Mutational analysis of a minibinder designed against a Mucilaginibacter DUF1569 domain-containing protein

Target, the DUF1569 domain-containing protein: MLAVDVTDIDGVQQWLKKLTPVSLPLWGNMTAQQMVEHMINEVQYTNGVKTPIDIGLPPDFKEQKKLWVYTDEPIPRNVVLGQLPDKYTYPNLETAKWQLLVEIENFHQHHNVNPGIEILHGGFGMMTYNEWIKWHNKHFTHHFKQFGLIE

Starting binder, 67 residues: MKVNPNATPEENLFLLRMMGFDMPYFKSIDDKIEVAKILVELYKDKNKLLHEYAKKVLKKLEEHKRQ

Folding the sequences together gives this model.
Amino acid sequence: MLAVDVTDIDGVQQWLKKLTPVSLPLWGNMTAQQMVEHMINEVQYTNGVKTPIDIGLPPDFKEQKKLWVYTDEPIPRNVVLGQLPDKYTYPNLETAKWQLLVEIENFHQHHNVNPGIEILHGGFGMMTYNEWIKWHNKHFTHHFKQFGLIE
Amino acid sequence: MKVNPNATPEENLFLLRMMGFDMPYFKSIDDKIEVAKILVELYKDKNKLLHEYAKKVLKKLEEHKRQ
Repeated sequence: MLAVDVTDIDGVQQWLKKLTPVSLPLWGNMTAQQMVEHMINEVQYTNGVKTPIDIGLPPDFKEQKKLWVYTDEPIPRNVVLGQLPDKYTYPNLETAKWQLLVEIENFHQHHNVNPGIEILHGGFGMMTYNEWIKWHNKHFTHHFKQFGLIE
Repeated sequence: MKVNPNATPEENLFLLRMMGFDMPYFKSIDDKIEVAKILVELYKDKNKLLHEYAKKVLKKLEEHKRQ
């Protein structure tokens, strides 16, 4: 199964070109722009823009990291989400797509200028740059499959 | 409904792991607290790992709200 590679910004952009404001998800109930804004938010927790709440780690967090970050095990499709937001943060889908690319570039730059920094994931513990790349690749692949951008 | 009644324990555990992030799907920390409380009750005497983790997450969210 081909995974998204967040170190290949041009590749991410090419995948996103297929996404339109009327694109429908193959599962769940997100709009295209809600999906892109969700991805922006997730990347912002890894590029210095946002800091997560420390919710405490599950006792098996090392096993969970090994499973979700270091294998090809797909993210479950039916994770319960709260209410979807009433409003978009960005004025349109194309602006949100551009912002997502900026956030990904800032993610790489953040780790380039702070070598060795680790950032907390609430379910997996402190994660290195390479571990975050693996997680972002899986998370992007999940949502790009959700919208039929990849098979 | 704030909790999917058909969600598996694995799916609800994944949800709990994400509660440290600003999730646009929850309008406030109170929404997260409500879901965590539901999961605490749902797994009481049914799934020890998930019950204990949901309690831990609930405690942390309540502590954060007081800040």

The site consisted largely of target loops, chiefly P52–D60 and I75–D86, together with N41, Y45, Q64 and W135 on helices and H121 on a strand. In the starting design, binder helix 1 set F14 and L15 against a hydrophobic patch that included target P76, V79 and V80. The binder loop after it, G20–K27, ran from target I53 past Y45 to D86, and binder helix 3 lay along target I53–P59.

All structures and outcomes here reflect how a computational model saw the interface, and none was measured in a laboratory. Each mutant was made from, and compared with, the parent sequence, meaning the best design up to that point. Mutations always refer to the binder.

Mutant 1. M23E replaced a loop methionine that had no consistent contact with the target. Predicted affinity was essentially unchanged, and the parent sequence was kept. The glutamate lay near target E42, a pairing of like charges, and binder Y25 lost its contact with target L84. Any repulsion was apparently too weak to matter.

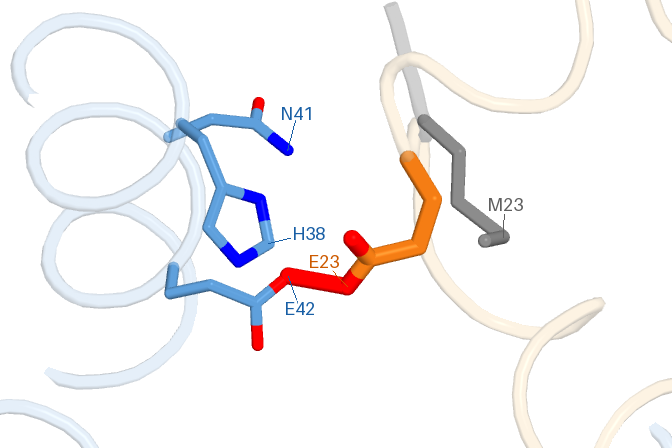
M23E near target H38, N41 and E42, with the old side chain in gray, the new one in orange and target residues in blue. In every panel, a dashed line is a polar contact in that particular model; some don't hold up in repeat predictions, and the text doesn't count them.

Mutant 2. R17H and Y53L were combined. In helix 1, R17 had hydrogen-bonded to target Q64 and rested against G123; in helix 3, Y53 had hydrogen-bonded to the backbone of target G56 and covered L57 and P58. Predicted affinity fell, and both mutations were dropped. The mutant could not be placed reliably on the target. Histidine lacks arginine's reach and leucine lacks tyrosine's hydroxyl, so either could have cost a hydrogen bond.

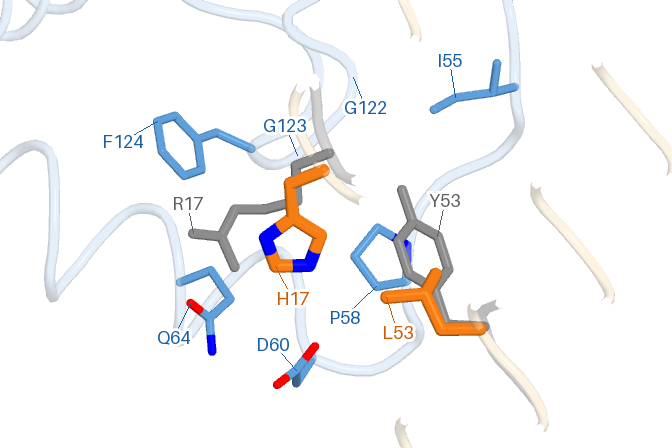
R17H and Y53L with target P58, D60, Q64 and G123.

Mutant 3. V57M and K60A altered two helix 3 residues that both leaned on target I55. Predicted affinity stayed about level, so neither was retained. Both new side chains still met I55. Binder R17 gained a salt bridge to target D60, and binder M18 and Y53 gained contacts with H121 and P59, respectively. Against this, binder G20 and Y53 lost hydrogen bonds to the target backbone, and D22 lost its salt bridge to target K50. Gains and losses may have cancelled.

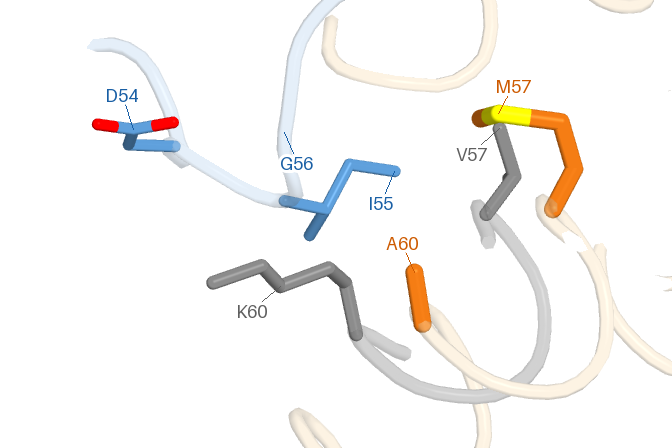
V57M and K60A beside target D54, I55 and G56.

Mutant 4. K27R changed a loop lysine that lay against target Q83 and formed a salt bridge with D86, while K32P changed a helix 2 lysine that only grazed target I53. The pair lowered predicted affinity and was discarded. No dependable binding geometry emerged. Arginine preserves the charge, whereas proline removes a backbone hydrogen-bond donor and tends to distort helices, making K32P the likelier cause, although it was not tested alone.

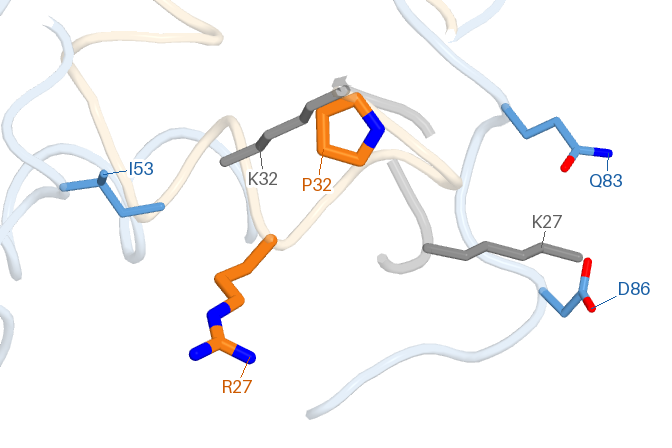
K27R and K32P, with the mutant laid onto the parent's pose, near target I53, Q83 and D86.

Mutant 5. K60L put leucine in place of the helix 3 lysine that contacted target I55. Predicted affinity was lower, and the lysine stayed. The model gave no trustworthy arrangement of the complex. Leucine might seem a natural partner for isoleucine, and the known contacts did not explain why it fared poorly where alanine, alongside V57M, had been tolerated.

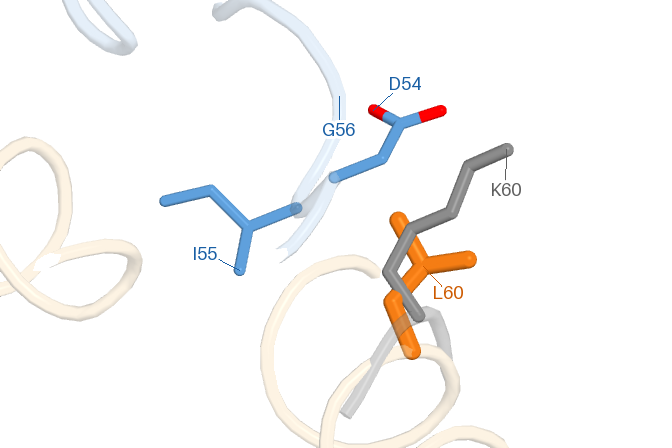
K60L beside target D54, I55 and G56.

Mutant 6. E11D and M18F both lay in helix 1, where E11 had rested on target P76 and N78, and M18 had made only glancing contact with target E42 and H121. There was no appreciable change in predicted affinity, and the parent sequence stood. The shorter D11 merely brushed P76, N78 and V79, while F18 settled against H121 and W135. An aromatic ring evidently fitted there, though any benefit may have been offset by the looser contact at position 11.

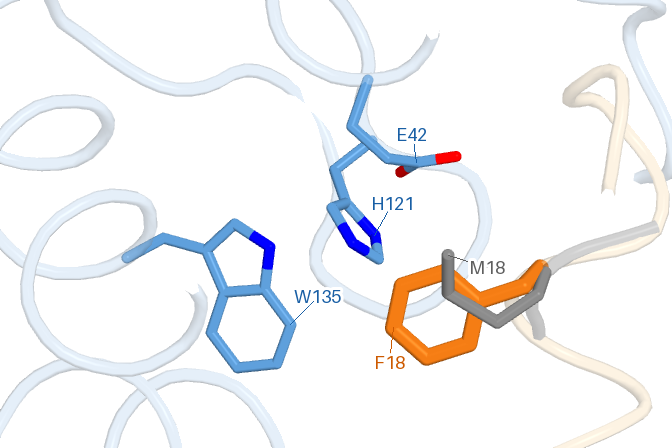
M18F with target E42, H121 and W135.

Mutant 7. Y53F removed the hydroxyl from the tyrosine that bonded to the target G56 backbone and lay over L57 and P58, and K60M replaced the lysine next to target I55. Predicted affinity fell, and neither mutation was carried forward. The binder's position became uncertain. Loss of the hydroxyl could have contributed, but a nonpolar replacement of K60 had already been unfavorable by itself.

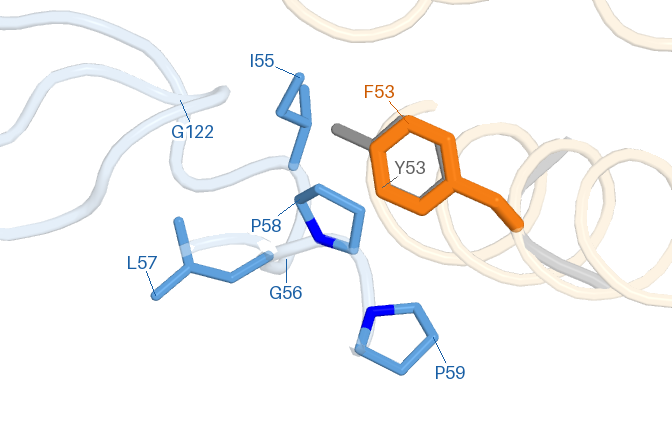
Y53F, with the mutant laid onto the parent's pose, near target G56, L57, P58 and P59.

Mutant 8. K60E reversed the charge of the residue contacting target I55. This single mutation gave a lower predicted affinity and was rejected. Again the complex could not be modelled with confidence. Repulsion from nearby target D54 was conceivable, but charge alone would not account for position 60, since neutral leucine had also been unfavorable and neutral alanine tolerated.

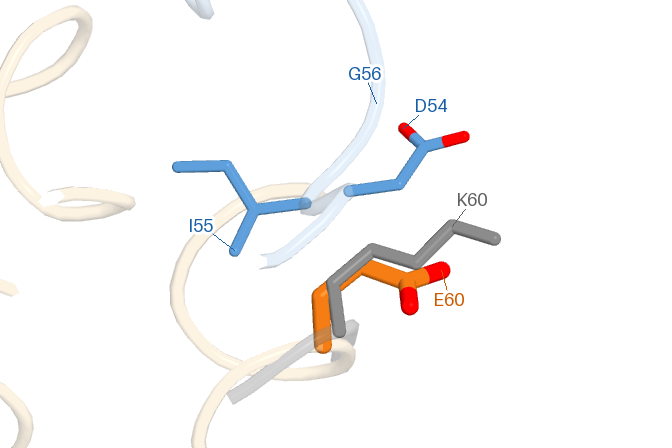
K60E beside target D54, I55 and G56.

Mutant 9. K2F and K32I exchanged two lysines for hydrophobic residues. K2, near the N terminus, had skimmed target V80 and L81, and K32, in helix 2, had skimmed I53. Predicted affinity dropped, leaving the parent sequence in place. No reliable docking was obtained. Such slight original contacts offered little explanation, and the two effects could not be separated.

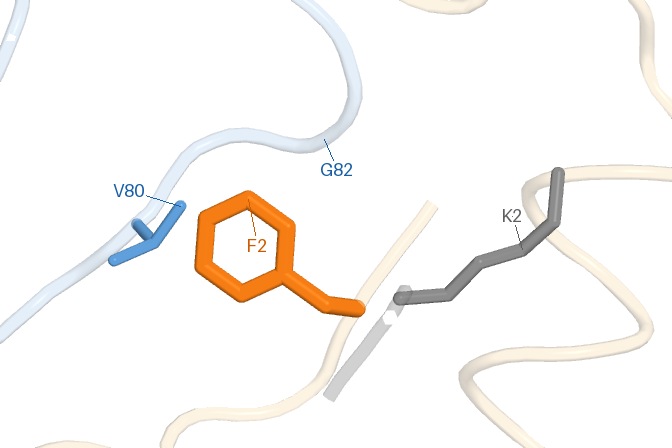
K2F near target V80 and G82.

Mutant 10. E11Q neutralized the helix 1 glutamate beside target P76 and N78. Y25M replaced a loop tyrosine that lay against target L81, G82 and L84 and shared a backbone hydrogen bond with Q83. Predicted affinity was similar to that of the parent sequence, which was retained. Q11 hydrogen-bonded to the backbone of target R77, M25 moved onto V80, and binder K60 picked up a contact with G56. In this parent, methionine seemed able to substitute for the ring by finding another nonpolar partner.

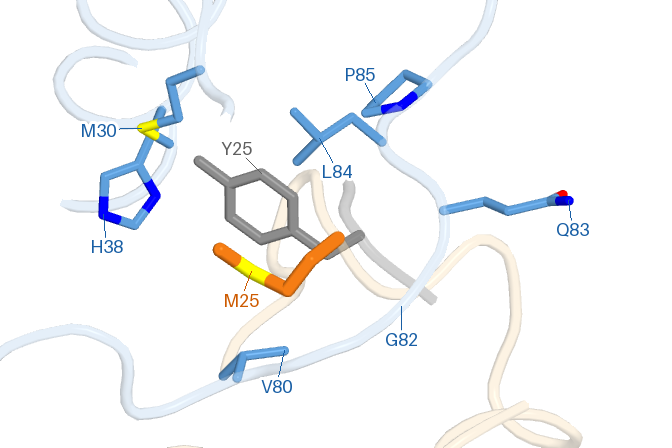
Y25M with target M30, V80, G82, Q83 and L84.

Mutant 11. H64R changed the histidine near the end of helix 3 that touched target I53. Predicted affinity held steady, and the mutation was not adopted. R64 kept the I53 contact, presumably through its aliphatic stem. Elsewhere, binder M19 reached target I55 and binder F21 reached E42, while D22 lost its backbone hydrogen bond to target N41.

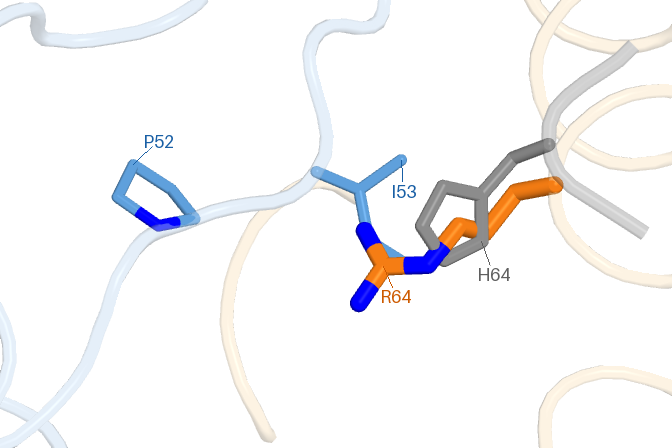
H64R next to target P52 and I53.

Mutant 12. Y25D and Y53V replaced two tyrosines with much smaller residues. Y25 had lain along target L81–L84, and Y53 along target G56–P58. The result was a fall in predicted affinity, and both tyrosines were kept. The model did not settle on a credible complex. Removing both rings probably stripped packing surface from separate parts of the interface, though the share of each was unknown.

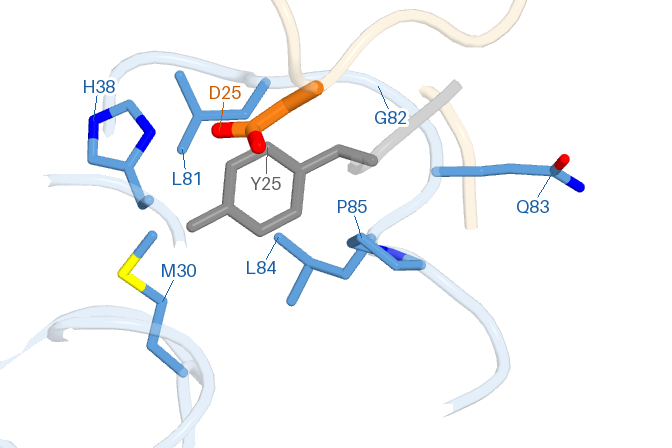
Y25D with target L81, G82, Q83 and L84.

Mutant 13. F21G removed a loop phenylalanine that lay against target Y45, P52 and H121. K56R replaced a helix 3 lysine that touched target G56 and hydrogen-bonded to the L57 backbone. Predicted affinity rose sharply, and this mutant became the parent sequence. G21 only brushed target E42 and Y45, and R56 kept the bond to L57. Binder D22 gave up its bonds to target N41, Y45 and K50, but K2 and N4 formed backbone hydrogen bonds with target L81 and V79, respectively, and M18 closed against H121. The small, flexible glycine may have let the loop and its neighbors reseat, although neither mutation was tested separately.

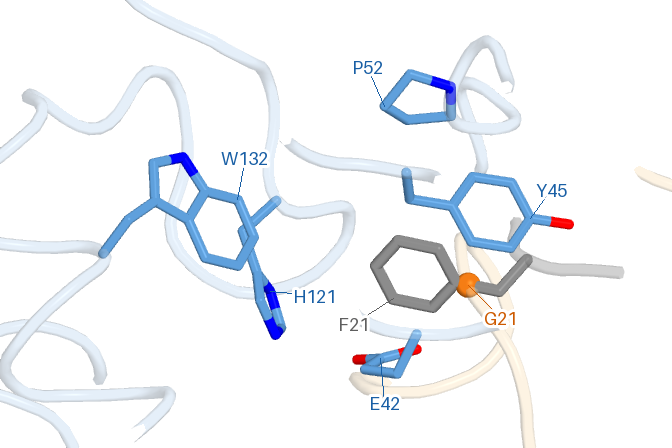
F21G with target E42, Y45, P52 and H121.

Mutant 14. Y25E replaced the loop tyrosine, which in the new parent hydrogen-bonded to target N29 and to the backbones of N29 and M30, and also contacted Q34, V80 and G82. Predicted affinity was far lower, and the tyrosine was kept. E25 touched V80, G82 and L84 but no longer engaged N29, M30 or Q34. Binder N4 also lost its backbone bond to V79. New interactions from binder M1 to G82, R17 to D60 and D22 to N41 did not compensate. This partly nonpolar niche probably suited a large uncharged residue better than a carboxylate, consistent with the earlier methionine and aspartate mutants.

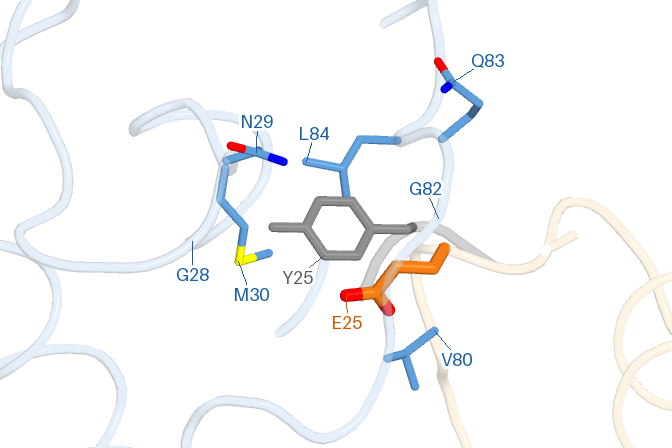
Y25E with target N29, M30, V80, G82 and L84.

Mutant 15. E11M replaced the helix 1 glutamate, which now rested on target P76. Predicted affinity rose, and the mutation joined F21G and K56R in the parent sequence. M11 itself made only light contact with target P76–V79, but binder F14 gained V79 and binder Y25 gained L81, while N4 lost its backbone bond to V79. Since aspartate and glutamine had brought no gain in earlier double mutants, nonpolar character may have mattered more than loss of charge, perhaps by helping neighboring residues settle against this loop.

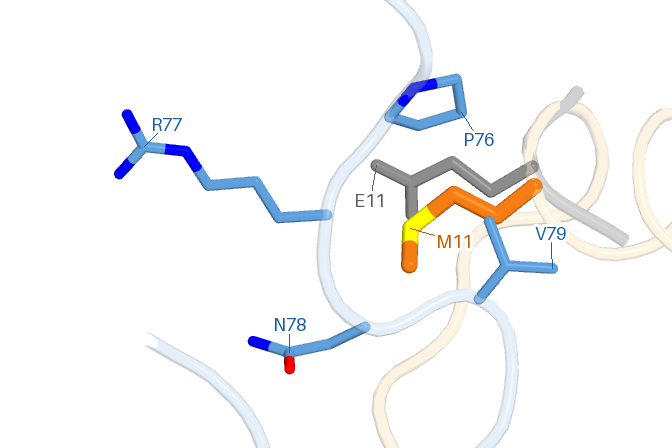
E11M beside target P76, R77, N78 and V79.

Mutant 16. M18W enlarged the helix 1 methionine now nestled among target H121, F124 and W135, and K60V shortened the helix 3 lysine lying on target I55 and G56. Predicted affinity fell steeply, and both were discarded. W18 hydrogen-bonded to E42 and kept W135 but lost H121 and F124, while V60 retained only I55. Hydrogen bonds from binder K2 to L81, R17 to G123 and D22 to H38 disappeared, although D22 regained Y45 and M11 gained V79. Tryptophan may have been too bulky for a pocket that had earlier accepted phenylalanine, but position 60 was itself sensitive and could have shared the blame.

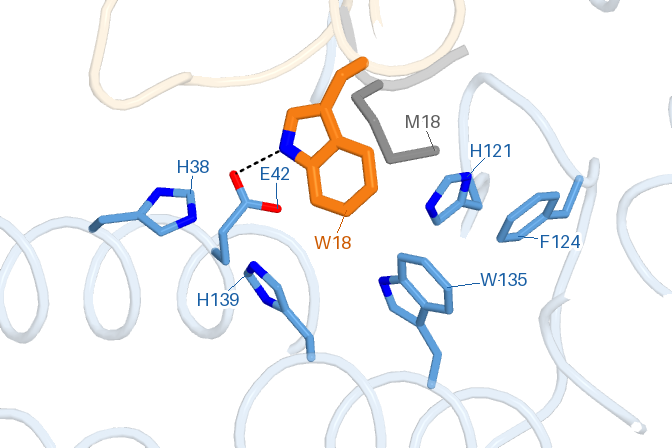
M18W with target E42, H121, F124 and W135.

Mutant 17. M1Y and K32Y introduced tyrosines at the N terminus and in helix 2, where the old residues had only fleeting contact with target L81 and I53, respectively. A large fall in predicted affinity followed, and the parent sequence was unchanged. The mutant had no well-defined placement on the target, and the old contacts did not explain why. Every mutant altering K32 had fared poorly, hinting at a role within the binder, but each also carried another mutation.

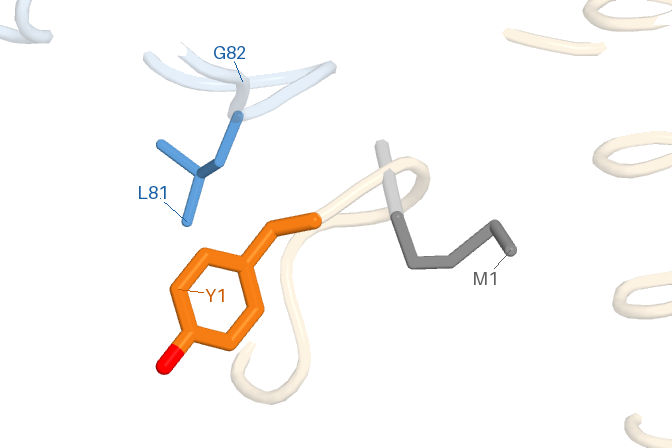
M1Y, with the mutant laid onto the parent's pose, near target L81 and G82.

Mutant 18. L16M changed a helix 1 leucine that lay just within reach of target I55. Predicted affinity was lower, so leucine was retained. M16 was similarly marginal to I55, and binder R17 gained a salt bridge to target D60, so the contacts did not account for the decline. Leucine may have supported the binder's own packing better.

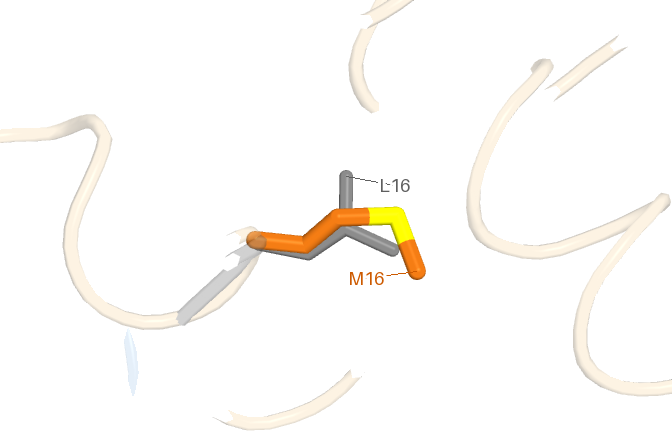
L16M, with no target residue close enough to be drawn.

The best design was mutant 15, carrying E11M, F21G and K56R. Its interface was modelled with confidence, and its predicted affinity was far higher than that of the starting design.

Final binder: MKVNPNATPEMNLFLLRMMGGDMPYFKSIDDKIEVAKILVELYKDKNKLLHEYAKRVLKKLEEHKRQ

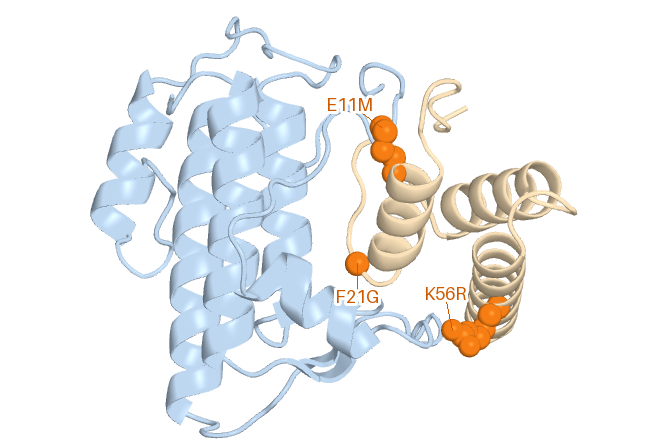
The final complex, with the target in pale blue, the binder in pale orange and side chains that differ from the start as orange spheres.

Taken together, the predictions favored a nonpolar face on binder helix 1. F14 lay against target W68, I75, P76, V79 and W135, L15 against V79 and V80, and M18 among H121, F124 and W135, with methionine preferred to glutamate at position 11. R17 supplied hydrogen bonds to target Q64 and the G123 backbone. In the following binder loop, they favored glycine at position 21, as tested together with arginine at 56, and a tyrosine at 25 able both to pack and to hydrogen-bond at target N29 and M30. Around these, binder D22 bonded to target H38, K27 paired with D86, and K2 and G20 made backbone bonds to L81 and I53. On helix 3, the favored design held Y53 against target P58, R56 at the L57 backbone, K60 along I55 and G56, and H64 on I53.

The predictions argued most directly against an acidic residue at binder position 25, leucine or glutamate at 60, and methionine at 16. With less certainty, because the mutations came in pairs, they also disfavored tryptophan at 18, large hydrophobic residues at positions 1 and 2, and replacement of R17, K32 or Y53.